The binder covers a largely helical surface on its target, a fungal HPt domain-containing protein, where nonpolar side chains lie beside polar and acidic ones. The binder is a nanobody of 119 residues. All structures and binding effects described here, however believable, are computed and have not been measured.

The target sequence: MTTFDQLLDMDDEDDHGFSFSIVSNYFEQAEATFKEMDTALNKGDLSELSRLGHFLKGSSAAIGLSKVKKTCERIQNIGNRQDGEERLTEAEALKRIESLLEQVKEEYAEAEAHLKSIYEEAR

The starting nanobody: EVQLVESGGGLVQPGGSLRLSCAASGFSENLILMSWVRQAPGKGLEWVSYISVYGGSTNYADSVKGRFTISRDNSKNTLYLQMNSLRAEDTASYYCARVFLDETITFVWGQGTLVTVSS

Backbone model:
């Protein structure tokens, strides 16, 4: 049973209002966080990018969005200038995060569409 | 540790009004939802209303739409429920709840405040 299936099991059989409210609030949180990441990237603020990556990693894990979680974790680590065993300069870290931010927005868009379709079908 | 304390319940006649408050200690970046939930005697839990942290949007159960209003005061870290045009069916224990997302979904509940609507 996936994390998302466990969330659906918390609802009544015919009423997914509870789980939908949680998922909808996650969407609002994620979109606000992406805008903050854009701002931090424009300022070259690696510490803030790491904090935001850690923040969204945790909420994405709670919802069961494993691709978004994993990419946020890379952003978190690269914001600390670490990519696996590789130590990065600030310029290298910012360049990689720019690419990862584009990637995670795409992963998020796919996940958002999928989750919304599930609730439309369950209606 | 976040703690929630509800207040404002009591006995009121049908058609009357009450305002519930829920004071919270603490703040967390992981908070995504604040809500009111009620439990009528011998019944299950019913979501009454919620307010989203990141968008400020509100939602209400059909049974209370137009009569109840959820609001918040961030400076006092307090959630409110204004209940107007109360009916006997609104009799319940009312709980505030906060929902957090950090690796798991976490709920924090208050102790509840009793609302009795009776002649």
């Amino acid at each position: 049973m996936t994390t998302f299936d466990q969330l659906l099991d918390m609802d009544d059989e015919d009423d997914h209002g509870f789980s939908f409210s949680i998922v909808s609030n996650y969407f609002e949180q994620a979109e606000a966080t992406f805008k903050e990441m854009d701002t931090a990237l424009n300022k070259g603020d690696l510490s803030e990018l790491s904090r935001l990556g850690h923040f969204l990693k945790g909420s994405s894990a709670a919802i069961g969005l494993s691709k978004v979680k994993k990419t946020c974790e890379r952003i978190q680590n690269i914001g600390n200038r670490q990519d696996g065993e590789e130590r990065l300069t600030e310029a290298e870290a910012l360049k990689r995060i720019e690419s990862l931010l584009e990637q995670v927005k795409e992963e998020y868009a796919e996940a958002e569409a999928h989750l919304k379709s599930i609730y439309e079908e369950a209606r | 540790e976040v703690q929630l304390v509800e207040s404002g319940g009591g006995l009121v006649q049908p058609g009357g009004s009450l305002r519930l408050s829920c004071a919270a200690s603490g703040f967390s970046e992981n908070l995504i939802l604040m809500s009111w939930v009620r439990q009528a005697p011998g019944k299950g839990l019913e979501w009454v209303s919620y307010i989203s942290v990141y968008g400020g949007s509100t939602n209400y159960a059909d049974s209370v739409k137009g009569r109840f209003t959820i609001s918040r005061d961030n400076s006092k870290n307090t959630l409110y429920l204004q209940m107007n045009s109360l009916r006997a069916e609104d009799t319940a224990s009312y709980y505030c709840a906060r929902v957090f997302l950090d690796e798991t979904i976490t709920f924090v509940w208050g102790q509840g405040t009793l609302v009795t609507v009776s002649s």

Residues are numbered sequentially along each chain, without an antibody numbering scheme. At the outset, the binder's CDR2 loop meets target Ser21, Glu28, Gln29 and Phe55, while CDR3 lies against a nonpolar patch that includes target Ile22, Tyr26 and Ala62. Every substitution is made in the binder, and each design is compared with the parent sequence, the best one up to that point.

What does valine in place of Ile105 do in CDR3? Predicted affinity is essentially unchanged, and the parent sequence stays. Isoleucine rests against target Leu7, Ile22 and Ala62, whereas valine, one carbon shorter, reaches only Ala62. The extra reach seems to matter little here.

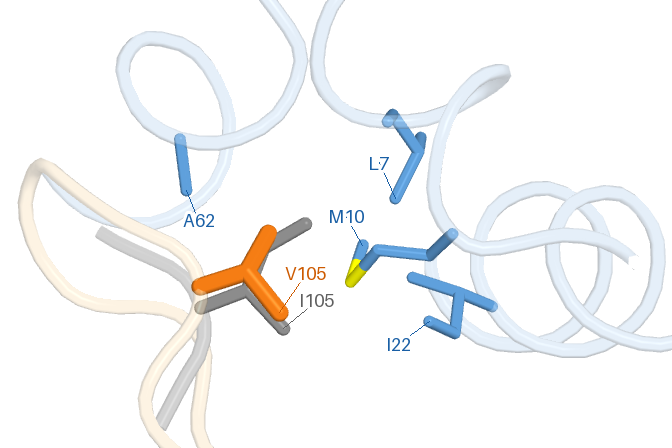
Valine in place of Ile105 near target Leu7, Met10, Ile22 and Ala62, with the old side chain gray, the new one orange and target residues blue. These views use one predicted model apiece and draw its polar contacts as dashes; only those that persist from model to model count as bonds in the text.

What follows from asparagine in place of Ser52, valine in place of Tyr54, methionine in place of Leu101 and arginine in place of Glu103? Predicted affinity decreases sharply, so none is kept. In the parent, Ser52 hydrogen-bonds to target Glu28, and Tyr54 lies against target Glu28, Gln29 and Phe55. Leu101 fits among target Tyr26, Ser59, Ala62 and Ile63, and the backbone of Glu103 bonds to that of target Gly58. The variant cannot be placed reliably on the target, and no single substitution can be blamed.

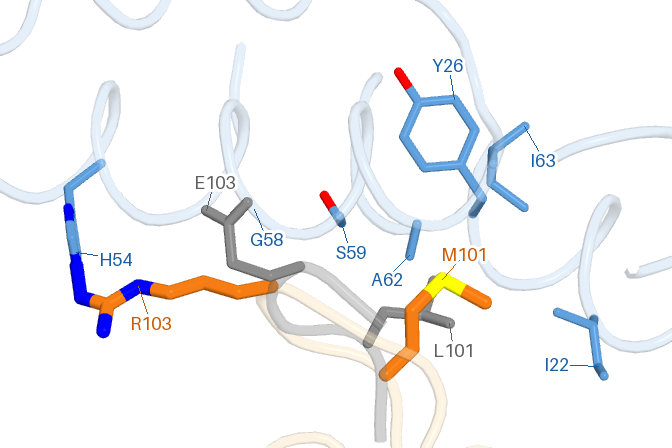
Methionine in place of Leu101 and arginine in place of Glu103, near target Tyr26, Gly58, Ser59 and Ala62.

How does the binder fare with arginine in place of each of Tyr50, Tyr54 and Gly56, plus leucine in place of Ile105? There is a large decrease in predicted affinity, and the parent stands. Tyr50 ordinarily leans on target Ser21, Tyr54 and Ile105 make the contacts already described, and Gly56 has no lasting partner. No dependable binding position emerges for the variant. Three long, positive side chains may crowd CDR2, even with the acidic target Glu28 nearby.

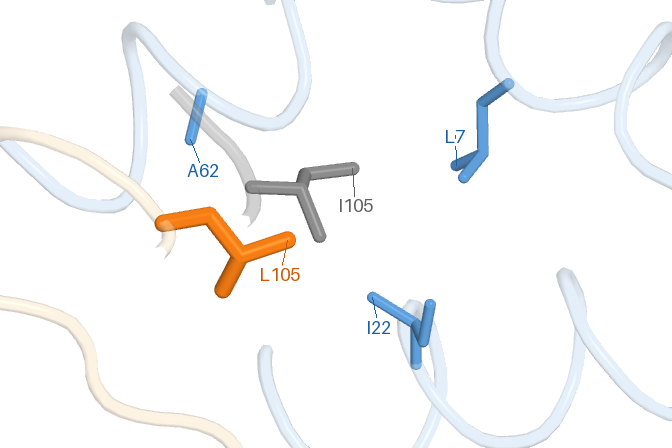
Leucine in place of Ile105, overlaid on the parent's pose, near target Leu7, Ile22 and Ala62.

What about asparagine in place of Tyr50, with glycine in place of both Ser52 and Glu103? Predicted affinity increases, and this design becomes the parent sequence. Asn50 still touches target Ser21. Gly52 gives up the hydrogen bond to target Glu28 and only grazes target Asn25, while Gly103 keeps the backbone bond to target Gly58, which needs no side chain.

Elsewhere, binder Ile32 reaches target Gln29, binder Leu33 meets target Ser21, and binder Asn59 hydrogen-bonds to that serine. Binder Tyr54 and Phe107 lose target Phe55 and Ile22, respectively. Smaller residues may let the loops settle differently, though the credit belongs to the three together.

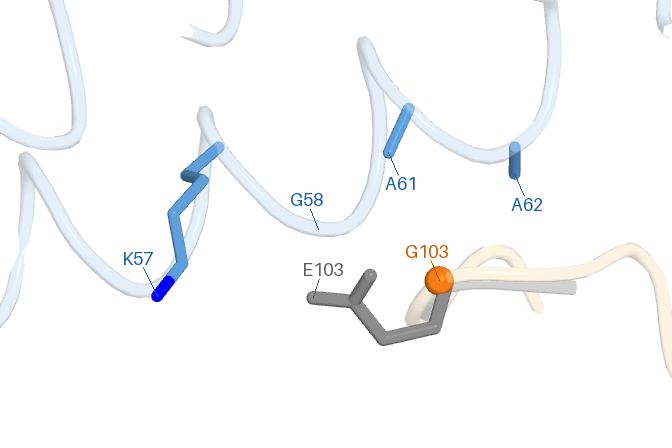
Glycine in place of Glu103, near target Lys57, Gly58, Ala61 and Ala62.

What is the effect of glutamate in place of Ile105? Predicted affinity decreases steeply, and the substitution is dropped. Isoleucine sits against target Leu7 and Ala62, but with glutamate the complex has no trustworthy arrangement. Since valine is tolerated, the likely problem is the cost of moving a charge out of water into nonpolar surroundings.

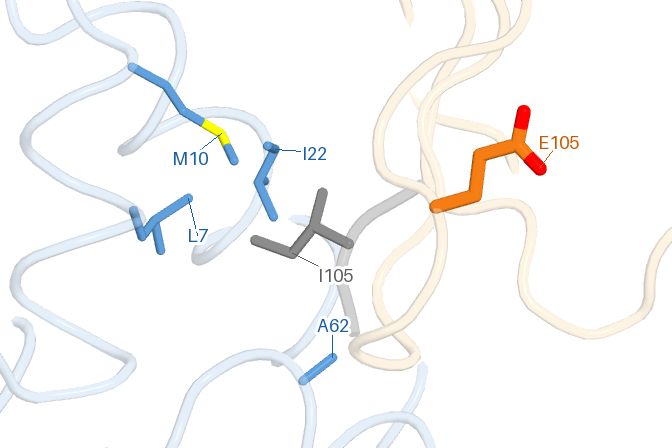
Glutamate in place of Ile105, overlaid on the parent's pose, near target Leu7, Met10, Ile22 and Ala62.

What comes of valine in place of Leu33, leucine in place of Gly52 and tyrosine in place of Leu101? The result is a large decrease in predicted affinity, leaving the parent as it is. Before the change, Leu33 in CDR1 touches target Phe18 and Ser21, Gly52 skims target Asn25, and Leu101 nestles among target Ile22, Tyr26, Ser59, Ala62 and Ile63. Afterwards, no convincing pose is found. Added bulk at 52 or 101 could be responsible, but the effects are not separated.

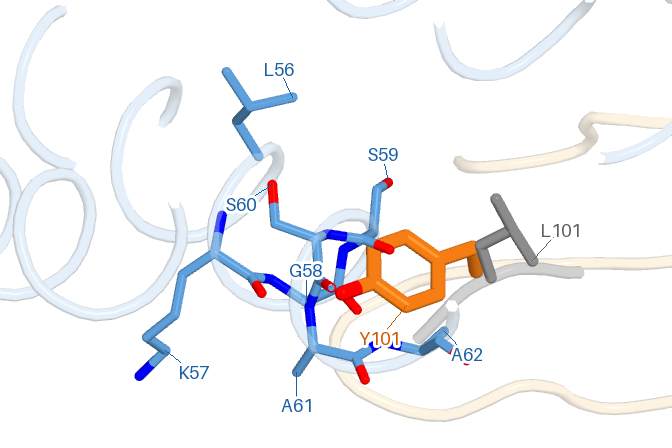
Tyrosine in place of Leu101, overlaid on the parent's pose, near target Gly58, Ser59, Ala61 and Ala62.

How do serine in place of Tyr54, histidine in place of Asn59 and threonine in place of Leu101 affect binding? Predicted affinity decreases, and they are set aside. Ser54 only brushes target Glu28 and Gln29, where tyrosine makes firm contact. His59 preserves the hydrogen bond to target Ser21 and adds contact with target Phe20. The smaller, more polar Thr101 retains target Ser59 and Ala62 but loses Ile22, Tyr26 and Ile63. CDR1 gains contacts with target Ile22, Tyr26 and Gln29, yet these apparently fail to offset the thinner packing at 54 and 101.

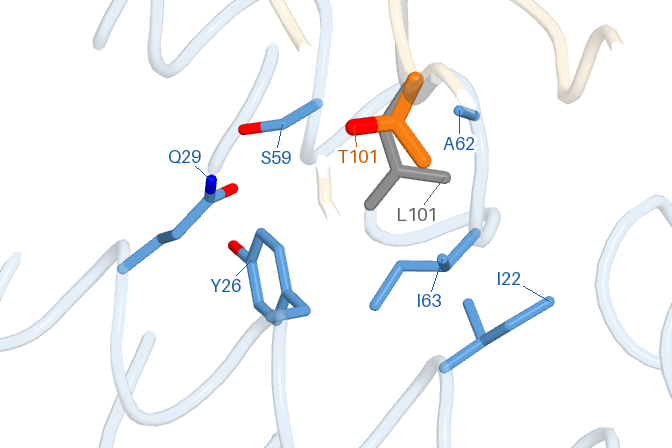
Threonine in place of Leu101, near target Ile22, Tyr26, Ser59, Ala62 and Ile63.

What happens with leucine in place of Tyr54, serine in place of Gly55, tyrosine in place of Phe100 and isoleucine in place of Phe107? Predicted affinity increases, and all four pass into the parent sequence. Leu54 stays against target Glu28 but lets go of Gln29. Ser55 hydrogen-bonds to target Glu28, as glycine does through its backbone, and its hydroxyl is a suitable partner for a carboxylate. Position 100 has no consistent contact either way.

Ile107 scarcely reaches target Phe18, whereas phenylalanine covers both Met10 and Phe18. Meanwhile, binder Val99 gains target Phe18 and Ile22, and binder Asn59 loses its bond to target Ser21. These mixed changes do not reveal which substitution helps.

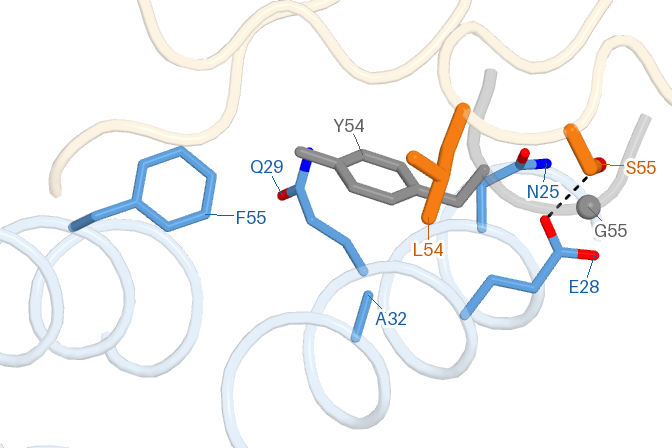
Leucine in place of Tyr54 and serine in place of Gly55, near target Asn25, Glu28 and Gln29.

What does serine in place of Gly52 do by itself? Predicted affinity decreases, so glycine stays. Where glycine hardly touches target Asn25, serine hydrogen-bonds to both Asn25 and Glu28. Target Ile22 also gains contact with binder Leu33 and loses it with binder Leu101. Extra hydrogen bonds evidently guarantee nothing, and this position may need glycine's small size or backbone freedom.

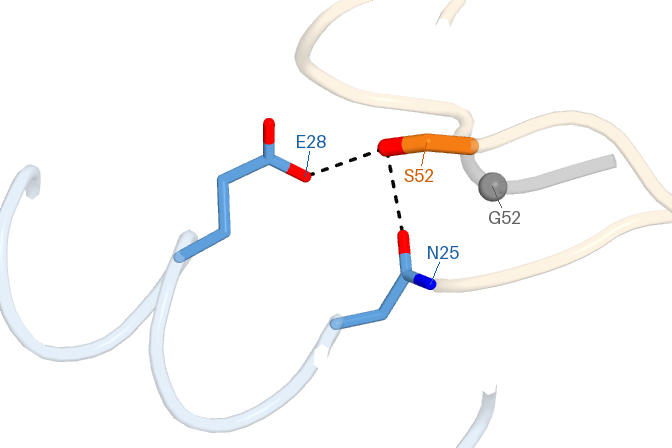
Serine in place of Gly52, near target Asn25 and Glu28.

And valine in place of Leu33, on its own? This time predicted affinity increases, giving a new parent sequence. The side chain exchanges target Phe18 and Ser21 for Ile22 and Asn25. Binder Trp47, in the framework, gains a backbone hydrogen bond to target Asp12 and contact with target Gly17, while binder Asn59 recovers its bond to target Ser21. The shorter side chain probably lets this face of the nanobody sit more snugly. Its earlier appearance in a poorly scoring trio shows how companions can mask a useful substitution.

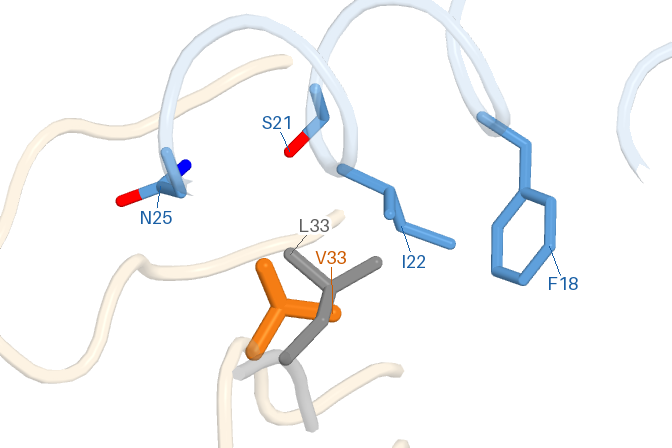
Valine in place of Leu33, near target Phe18, Ser21, Ile22 and Asn25.

What changes with proline in place of Gly52? Predicted affinity decreases greatly, and glycine is retained. Proline grazes target Glu28 as well as Asn25, and binder Ile32 and Ile107 pick up target Tyr26 and Met10, respectively. However, binder Trp47 loses target Asp12 and Gly17, and binder Asn50 loses the hydrogen bond it makes to target Ser21 in the parent. As with serine, anything larger or stiffer than glycine seems to disturb the fit.

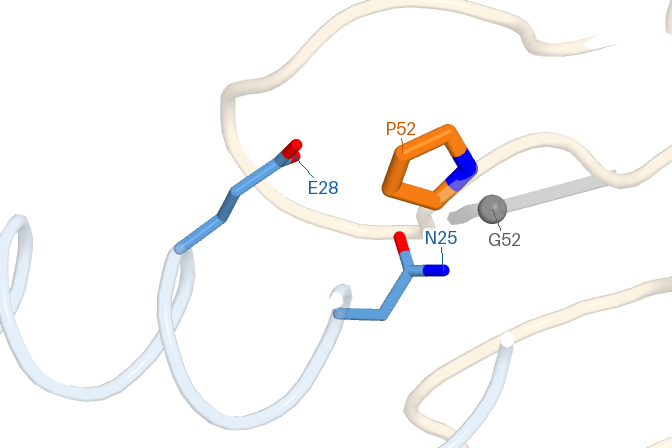
Proline in place of Gly52, near target Asn25 and Glu28.

What results from restoring three starting residues, with tyrosine in place of Asn50, glycine in place of Ser55 and glutamate in place of Gly103? A decrease in predicted affinity follows, and the parent is kept. Tyr50 lies against target Phe18 and Ser21 but lacks asparagine's hydrogen bond, and binder Asn59 loses Ser21 altogether. Gly55 and Glu103 still bond through their backbones to target Glu28 and Gly58, and binder Ile107 gains target Phe18. The lost bonds to Ser21 are a plausible cause, although no substitution is isolated.

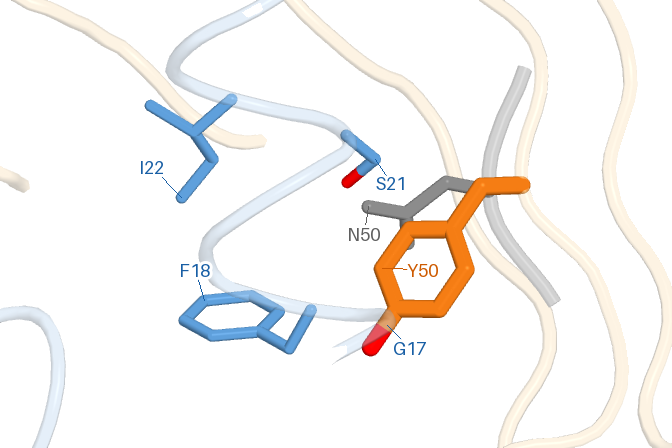
Tyrosine in place of Asn50, near target Gly17, Phe18, Ser21 and Ile22.

How does the design respond to proline in place of Ser28, glycine in place of Asn30, leucine in place of Val33 and tyrosine in place of Asn50? Predicted affinity decreases markedly, and none carries forward. Binder position 28 has no stable contact before or after, and Gly30 loses a faint touch on target Phe55. Leu33 trades target Ile22 and Asn25 for Ser21, which Tyr50 also touches. Both hydrogen bonds to that serine disappear, as does the bond from binder Trp47 to target Asp12, although binder Ile107 gains target Met10 and Phe18. Two larger residues may be crowding the serine.

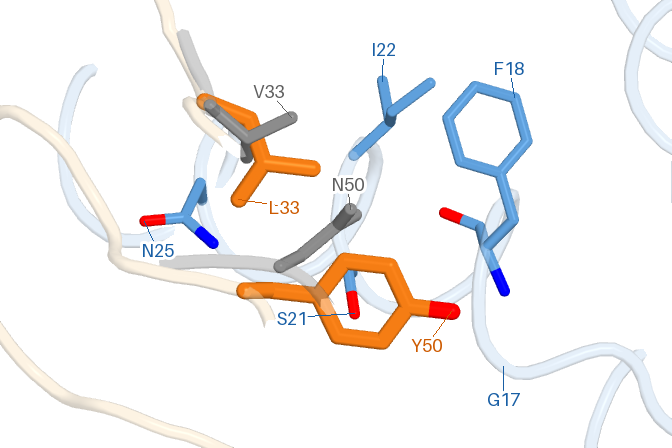
Leucine in place of Val33 and tyrosine in place of Asn50, near target Phe18, Ser21, Ile22 and Asn25.

What difference does asparagine in place of Ser57 make in CDR2? Predicted affinity holds about level, and the parent remains. Both small polar residues only skirt target Asn25 and Glu28, which suggests that the position contributes little.

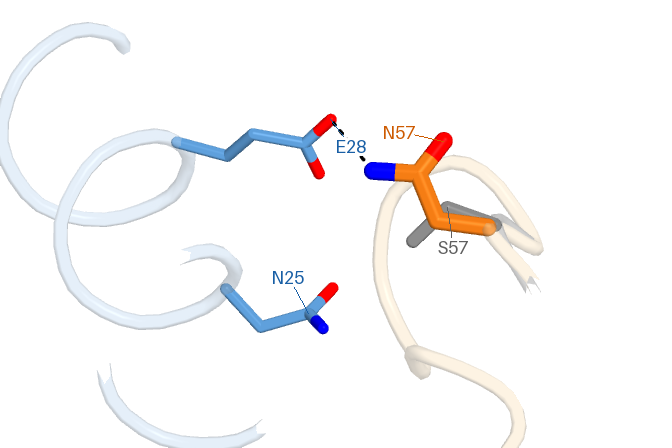
Asparagine in place of Ser57, near target Asn25 and Glu28.

What does aspartate in place of Asn50 bring? Predicted affinity decreases, so asparagine stays. Aspartate keeps the hydrogen bond to target Ser21, but neither it nor binder Asn59 sits closely against that residue now. Binder Trp47 loses its bond to target Asp12, while binder Ile107 gains target Met10 and Phe18. Because aspartate and asparagine are so alike in shape, the negative charge is the likely liability.

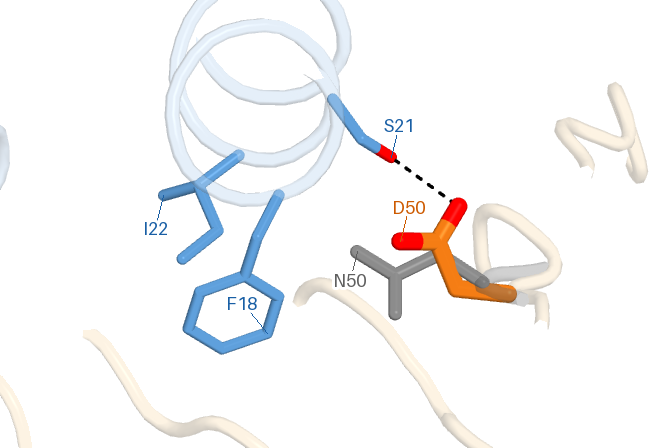
Aspartate in place of Asn50, near target Phe18, Ser21 and Ile22.

What is the outcome with leucine in place of Ser35, tyrosine in place of Asn59 and serine in place of Gly103? Predicted affinity decreases by a wide margin, and the parent is unchanged. Leu35 presses on target Phe18, which serine scarcely meets. Tyr59 touches target Ser21 without asparagine's hydrogen bond, and Ser103 keeps the backbone bond to target Gly58. Binder Ser57 gains a bond to target Glu28, but binder Trp47 loses its own to target Asp12. Bulk near Phe18 and Ser21 may again be unwelcome, though the individual effects are unknown.

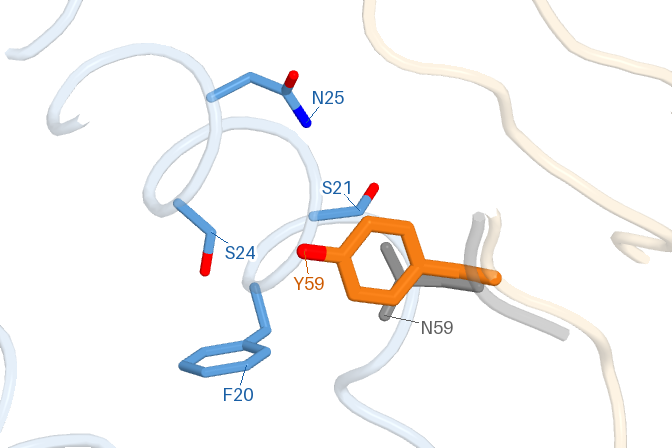
Tyrosine in place of Asn59, near target Phe20, Ser21, Ser24 and Asn25.

The best design overall carries Val33, Asn50, Gly52, Leu54, Ser55, Tyr100, Gly103 and Ile107. Its predicted affinity is far higher than that of the starting nanobody, and its interface is modelled with confidence.

Its sequence: EVQLVESGGGLVQPGGSLRLSCAASGFSENLIVMSWVRQAPGKGLEWVSNIGVLSGSTNYADSVKGRFTISRDNSKNTLYLQMNSLRAEDTASYYCARVYLDGTITIVWGQGTLVTVSS

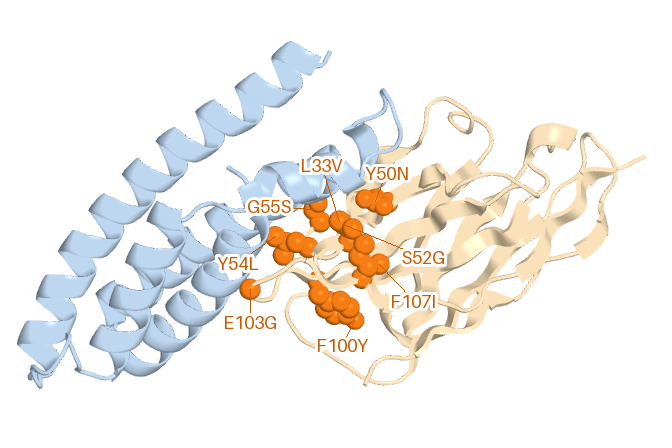
The final complex, with the target pale blue, the binder pale orange and side chains that differ from the start as orange spheres.

For this target, the predictions favor aliphatic side chains over the nonpolar patch. Binder Leu101 sits among target Ile22, Tyr26, Ser59, Ala62 and Ile63, Val99 covers target Phe18 and Ile22, and Ile105 meets target Leu7, Met10 and Ala62. In CDR1, a compact valine is preferred at 33, beside Ile32 on target Asn25 and Gln29.

On the polar side, they favor neutral hydrogen-bonding partners: binder Asn50 and Asn59 for target Ser21, and binder Ser55, next to Leu54, for target Glu28. Backbone bonds from binder Gly103 to target Gly58 and from binder Trp47 to target Asp12 complete the interface. The predictions argue against a negative charge at binder positions 50 and 105, against replacing Gly52 and, less certainly, against bulky residues around target Ser21 or any departure from Leu101.